The target was a transglycosylase SLT domain-containing protein from Rhodospirillaceae bacterium TMED167.

Target sequence: MAPDARQLRELVIKPALSEIELWSPAAEELVLGTAIIESRLSFIKQLGRGPALGLWQIEPDTHRDVYQNFLEYREGLYDQVMSLSAPGQTFEENLTSNMQYGAAICRLC

Starting nanobody (VHH), numbered sequentially along the chain: DVQLQASGGGSVQAGGSLRLSCVASQNIFDFYSMGWYRQVPGSQRERVALIRDDRPSYAGSVEGRFTISRDNAKNSIYLQMNNLKPEDSAVYYCRALDYRPYWGQGTQVTVSS

Here is the predicted structure of the unmutated complex.
Amino acid sequence: MAPDARQLRELVIKPALSEIELWSPAAEELVLGTAIIESRLSFIKQLGRGPALGLWQIEPDTHRDVYQNFLEYREGLYDQVMSLSAPGQTFEENLTSNMQYGAAICRLC
Amino acid sequence: DVQLQASGGGSVQAGGSLRLSCVASQNIFDFYSMGWYRQVPGSQRERVALIRDDRPSYAGSVEGRFTISRDNAKNSIYLQMNNLKPEDSAVYYCRALDYRPYWGQGTQVTVSS
Repeated sequence: MAPDARQLRELVIKPALSEIELWSPAAEELVLGTAIIESRLSFIKQLGRGPALGLWQIEPDTHRDVYQNFLEYREGLYDQVMSLSAPGQTFEENLTSNMQYGAAICRLC
Repeated sequence: DVQLQASGGGSVQAGGSLRLSCVASQNIFDFYSMGWYRQVPGSQRERVALIRDDRPSYAGSVEGRFTISRDNAKNSIYLQMNNLKPEDSAVYYCRALDYRPYWGQGTQVTVSS
């Protein structure tokens, strides 16, 4: 059963963006809209052969770029994003099944 | 899991030099990046230098004095630290960013005036 958009907003997106101190009404709407457009809130891995992961359909190469060109230069923000990750899981596992982590990475794209 | 072994720290007078080494337990070619961070007790860990795809970058406070390099054949990165200042004193950590972040144990650098 697909997650309810209202619950996704209140239980996932707002807490994740608040944790990294990048919440705003506009950011929240963009992150919610992206999940709806990319996955229709109904799948967490790209259907077919593509590599995109999670409700936000983030590709591993996009994730790599966010770190290489942005997060690695922002130590405070890096720590905030890492605090949302599940310790012991890989980046791809977090993108796939950790919705707060996926929302945060989406916000930084 | 990637294991990182950092070495080369020590005590030196201001103006001196040190070379840090970090050896990874596996091939480093495809890592997102590797780099050096440092921490003084009571402060957050700060970025010193990163290297990715043979492109180095540096924090402003060390640019021109420190040089990061990579040797893929030895699965190692290095930090050549020249013209050291007392404010460079810290524990230096090696980090690899691959499927997840991996940290080495620290190596102490102490620069006396």

All structures and outcomes described here are predictions from a structural model and have not been verified by experiment.

The first candidate carried Y99L in the binder's CDR3, where Y99 lay against target T90 and made a backbone-to-backbone hydrogen bond with target F91. Predicted binding was improved, and this candidate became the parent, the design on which further changes were made. L99 kept both interactions, so the contacts did not explain the gain, although they suggested that an aromatic ring was unnecessary here.

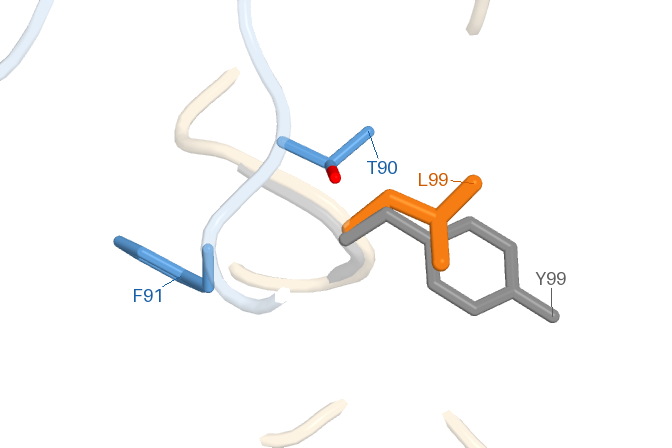
Y99L beside target T90 and F91, with the old side chain in gray, the new one in orange and target residues in blue. Throughout, dashed lines are the polar contacts of just the one model drawn; the discussion ignores those that don't recur across predictions.

L97K put a lysine in place of a CDR3 leucine that sat among target Y67, E72 and F91. The candidate scored far below the parent and was dropped. The model could not place it reliably on the target, leaving its contacts unknown. Burying a charged amine beside aromatic rings probably cost more than any attraction to E72 could repay.

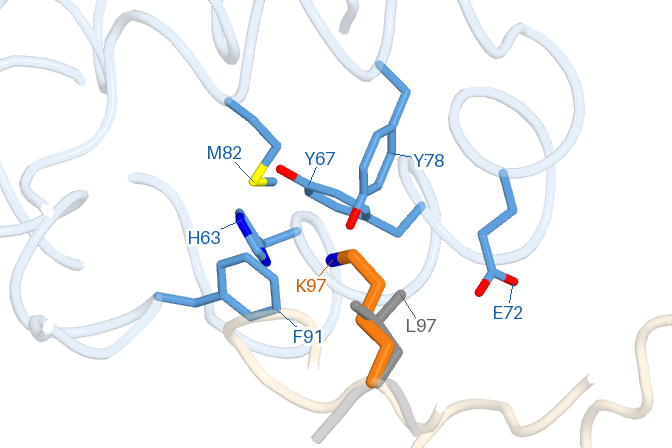
L97K laid onto the parent's pose, with target H63, Y67, E72, Y78, M82 and F91.

The neighbouring binder residue, D98, only grazed target F91, and D98Y exchanged its negative charge for an aromatic ring. The modelled interaction got stronger, and the change joined Y99L in the parent. Y98 remained just as peripheral. Elsewhere, binder D53 gained a salt bridge with target R64 and binder S57 a hydrogen bond to target Y73, while binder R52 lost a hydrogen bond to target Q68. The benefit may therefore have been indirect, through a small shift in how CDR2 met the target.

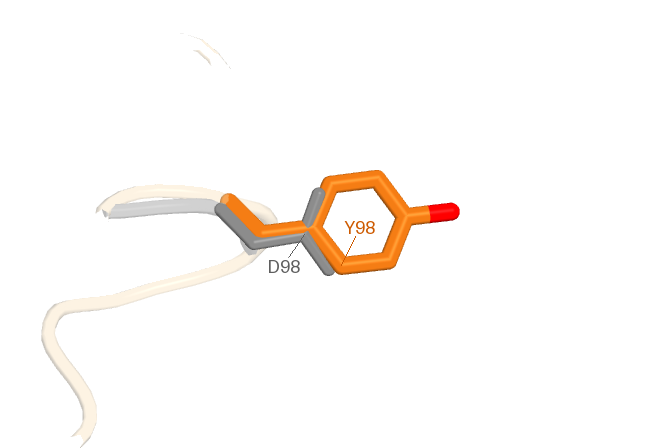
D98Y, with no target residue close enough to be drawn.

In CDR1, F31E replaced a phenylalanine whose backbone was hydrogen-bonded to target R64. This change was predicted to impair binding and was not kept. E31 lay against R64, formed a salt bridge with it and made backbone hydrogen bonds to target R64 and Q68. Binder R47 and R52 also gained hydrogen bonds to target E75 and Q68, respectively. However, binder D30 and D53 lost their links to R64, and binder S57 its bond to target Y73. The glutamate may have competed for an arginine that was already well paired.

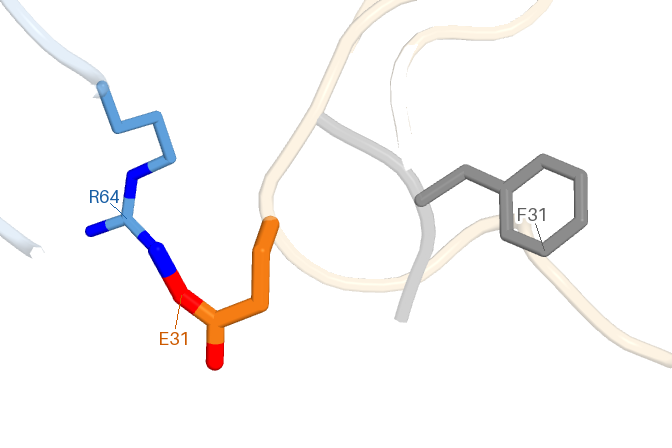
F31E and target R64, with the parent binder laid onto the new pose.

L50Y enlarged a CDR2 leucine that rested on target E72 and Y73. Predicted binding was greatly reduced, so L50 stayed. The tyrosine touched E72 and hydrogen-bonded to its backbone, and binder R95 gained a bond to target Y78. In exchange, Y73 lost its contacts with binder positions 47, 50 and 57, and the salt bridge from binder D53 to target R64 disappeared. The ring was plausibly too bulky for this site.

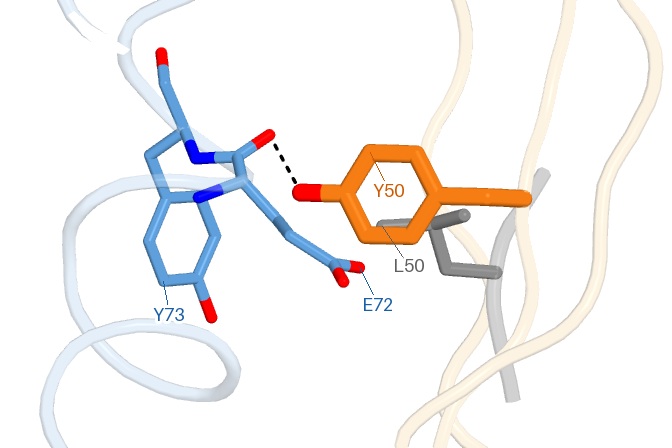
L50Y with target E72 and Y73.

Binder S33, in CDR1, formed a hydrogen bond with target E72, and S33G removed its side chain. The modelled interaction became much weaker, and the parent was retained. Glycine had no stable contact with the target. Although binder R47 gained a backbone hydrogen bond to target E75, binder D30 and F31 lost theirs to target R64, and binder Y32 came away from target Y67. Losing the hydroxyl while adding backbone flexibility probably loosened much of CDR1.

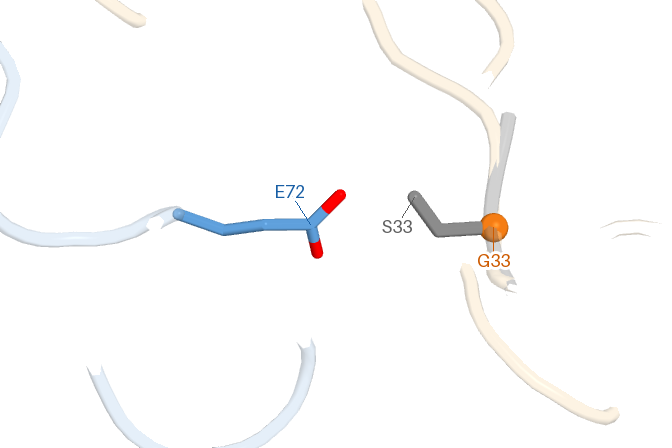
S33G with target E72.

The next candidate, L50K, placed a positive charge where the binder's leucine met target E72 and Y73. It scored far below the parent and was set aside. K50 lay against E72, bonded to its backbone and formed a salt bridge with target E75. As with tyrosine, however, binder positions 47, 50 and 57 lost contact with Y73, and binder D53 lost its salt bridge with target R64. The new charge pair apparently could not make up for replacing a compact nonpolar side chain.

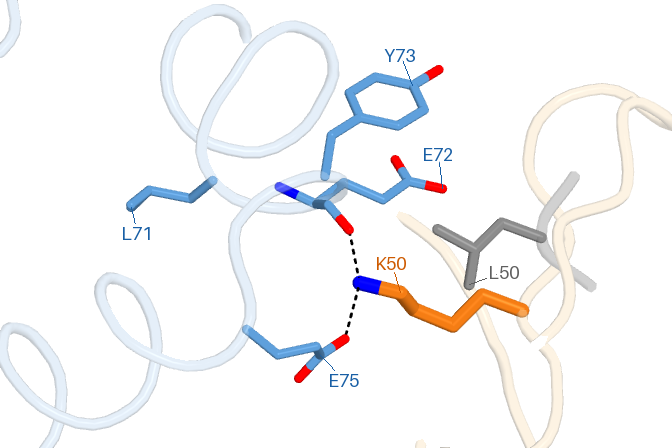
L50K with target L71, E72, Y73 and E75.

S33Y substituted a large aromatic residue for the CDR1 serine that bonded to target E72. It was predicted to impair binding severely, and S33 was kept. Y33 pressed against E72 without the hydrogen bond. Binder R52 gained a salt bridge with E72 and binder R95 engaged target Y78, but binder L50 and S57 lost their contacts with target Y73, as did binder D53 with target R64. Together with the glycine result, this suggested that position 33 needed a side chain both small and able to hydrogen-bond.

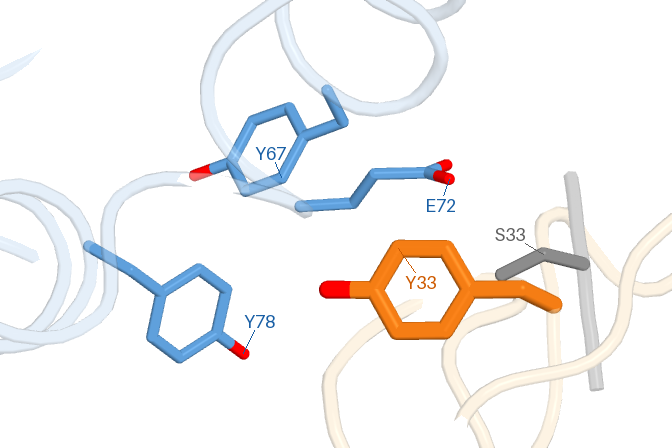
S33Y with target Y67, E72 and Y78.

In CDR3, R100Q removed the charge from an arginine that only skimmed target G88, Q89, T90 and F91. Predicted binding was essentially unchanged, and the parent stayed as it was. Glutamine brushed the same residues, which implied that the positive charge contributed little.

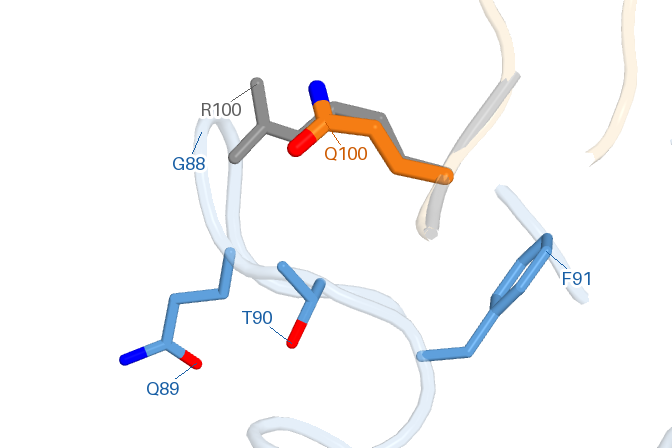
R100Q with target G88, Q89, T90 and F91.

R100G then removed the whole of the side chain that ran lightly along target G88 to F91. With this change the modelled interaction got far weaker, and it was not carried forward. G100 retained only a marginal contact with F91. Binder L97 gained packing against F91, while binder D53 lost its salt bridge with target R64. Since the arginine had touched so little, the penalty may have come from a more flexible or reshaped CDR3.

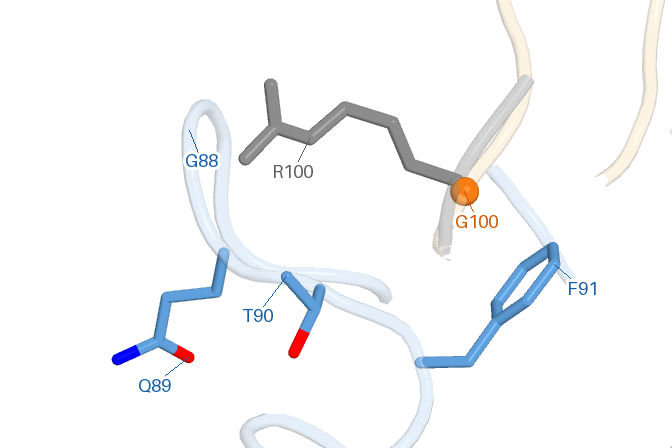
R100G with target G88, Q89, T90 and F91.

R52L altered a CDR2 arginine that lay against target Q68 and hydrogen-bonded to both its backbone and target Y73. The candidate scored above the parent and replaced it, now carrying R52L, D98Y and Y99L. L52 nestled against target Q68, E72 and Y73. Binder R95 gained a hydrogen bond to target Y78, and binder L97 gained packing against target F91. Framework residue R47 traded its salt bridge with target E75 for a backbone hydrogen bond, and both it and binder L50 came away from Y73. Leucine probably suited the nonpolar surface offered by the tyrosine ring and the carbon stems of Q68 and E72, without the cost of partly burying a charge.

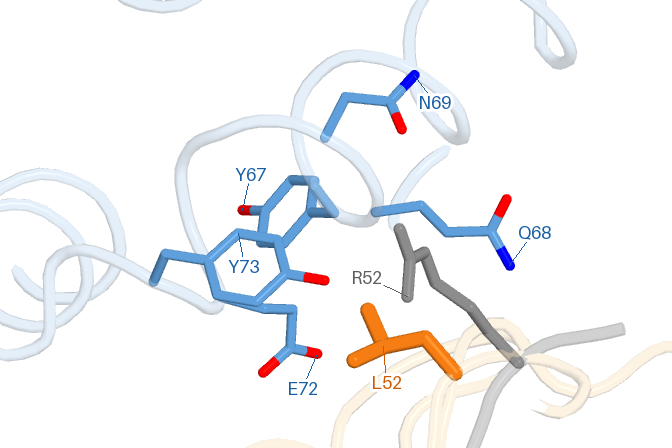
R52L with target Y67, Q68, N69, E72 and Y73.

L50Y was tried again in this new parent, in which binder L50 touched only target E72. Predicted binding was sharply reduced, and the leucine was retained. Y50 contacted target E72 and Y73 and bonded to the backbone of E72, with no losses elsewhere. The contacts did not explain this result, but a penalty in both backgrounds suggested that the larger side chain itself fitted poorly.

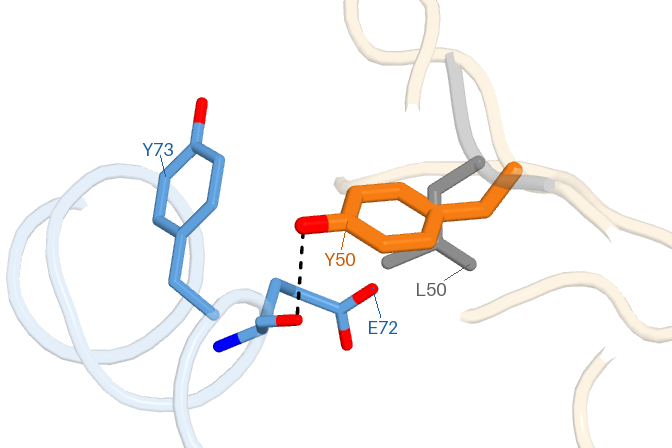
L50Y in the parent carrying L52, with target E72 and Y73.

L97M exchanged the branched CDR3 leucine, in contact with target Y67, E72 and F91, for a longer, unbranched hydrophobic residue. This candidate scored below the parent and was not adopted. M97 kept Y67 and F91 and reached target Y78, but no longer touched E72. Hydrophobicity alone seemed insufficient, perhaps because leucine's shape and lower flexibility matched the site better.

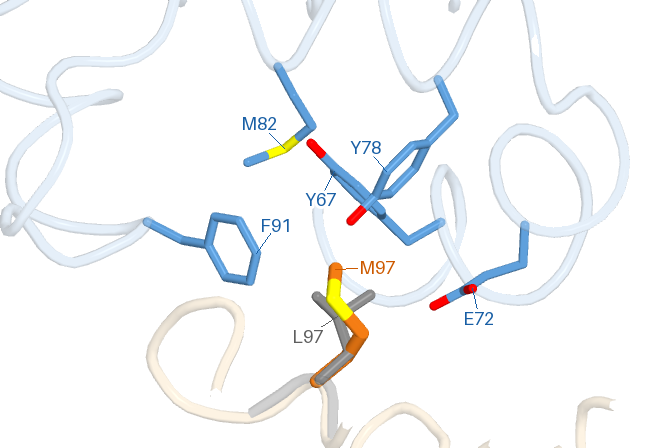
L97M with target Y67, E72, Y78, M82 and F91.

In CDR2, S57P introduced a rigid proline where serine leaned on target Y73. The modelled interaction was about as strong as before, and S57 remained in the parent. Proline preserved the Y73 contact. Binder R47 gained a salt bridge with target E72 and binder R100 settled against target Q89, whereas binder F31 lost its backbone bond to target R64 and binder L52 its contact with target Q68. These shifts may have roughly cancelled.

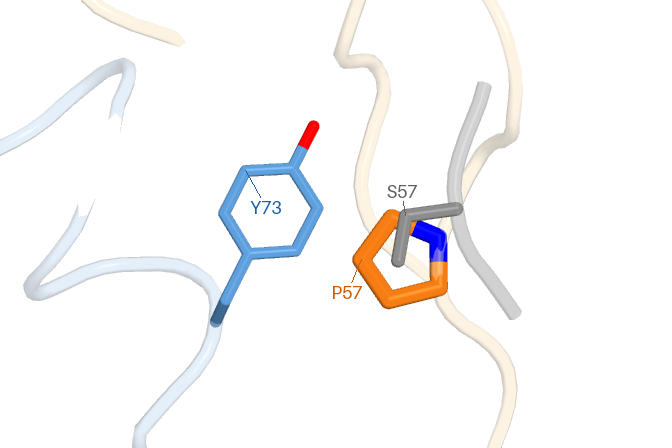
S57P with target Y73.

D30E lengthened an acidic CDR1 residue that made a backbone hydrogen bond to target R64. The candidate scored about level with the parent, which was kept. E30 made the same bond, consistent with an interaction that depended little on side-chain length.

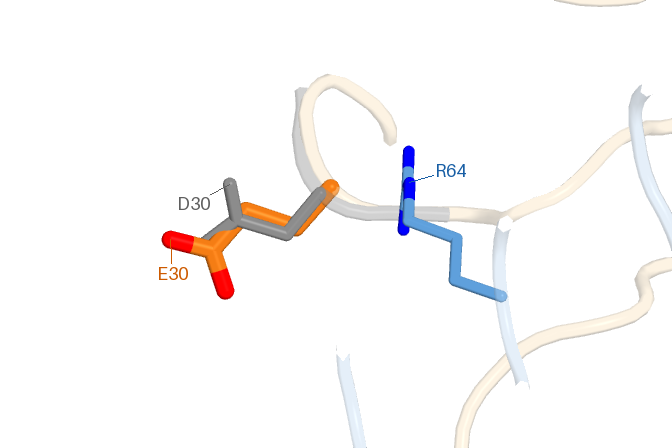
D30E with target R64.

L97Y brought an aromatic ring to the site where the binder's leucine met target Y67, E72 and F91. The change was predicted to impair binding greatly and was discarded. No dependable bound arrangement emerged, so new contacts could not be assigned. Tyrosine was probably too large and rigid for a site that had also favored leucine over lysine and methionine.

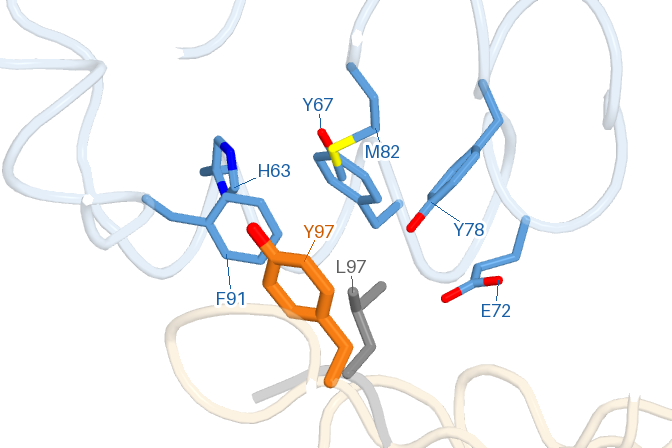
L97Y laid onto the parent's pose, with target H63, Y67, E72, Y78, M82 and F91.

R100N put a short amide in place of the CDR3 arginine that lightly brushed target G88 to F91. Predicted binding was much reduced, and R100 stayed. N100 made faint contact with target Q89, T90 and F91 but not G88, and binder P101 lost its packing against F91. Because glutamine was tolerated while asparagine and glycine were not, a longer side chain here may have helped maintain the shape of CDR3.

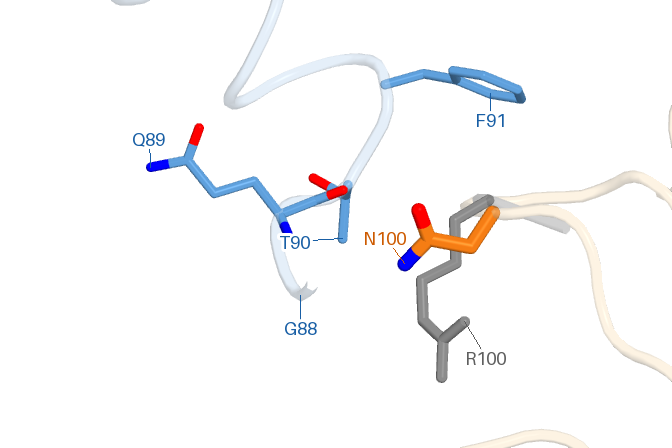
R100N with target G88, Q89, T90 and F91.

The best design overall combined R52L, D98Y and Y99L. It scored far above the starting nanobody, and its interface was predicted with moderate confidence.

Final sequence: DVQLQASGGGSVQAGGSLRLSCVASQNIFDFYSMGWYRQVPGSQRERVALILDDRPSYAGSVEGRFTISRDNAKNSIYLQMNNLKPEDSAVYYCRALYLRPYWGQGTQVTVSS

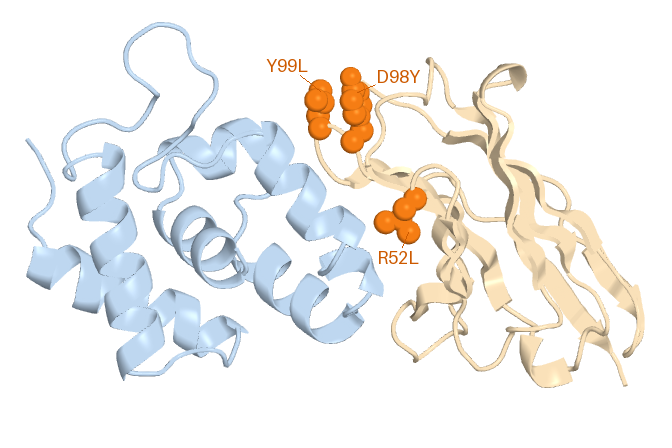
The whole final complex, with the target in pale blue, the binder in pale orange and the side chains changed by R52L, D98Y and Y99L as orange spheres.

Taken together, the predictions favored a binder that combined close nonpolar packing with polar partners for target E72 and R64. E72 was held by a hydrogen bond from binder S33 and a salt bridge from binder R95, and was flanked by binder L50, L52 and L97. R64 paired with binder D53 and the backbone of binder D30 and F31. Binder Y32, which was never varied, covered target H63, R64, Y67 and F91, while binder L97, L99 and P101 also gathered around F91.

The preferred side chains were leucine at binder positions 50, 52, 97 and 99, a small hydrogen-bonding serine at 33, tyrosine over aspartate at 98, and a long residue such as arginine or glutamine at 100. Glutamate at 30 and proline at 57 were tolerated without benefit. The predictions argued against lysine or tyrosine at 50 and 97, methionine at 97, glycine or tyrosine at 33, glycine or asparagine at 100, and glutamate at 31. On this target, they favored preserving the existing fit over adding a salt bridge that displaced neighbouring contacts.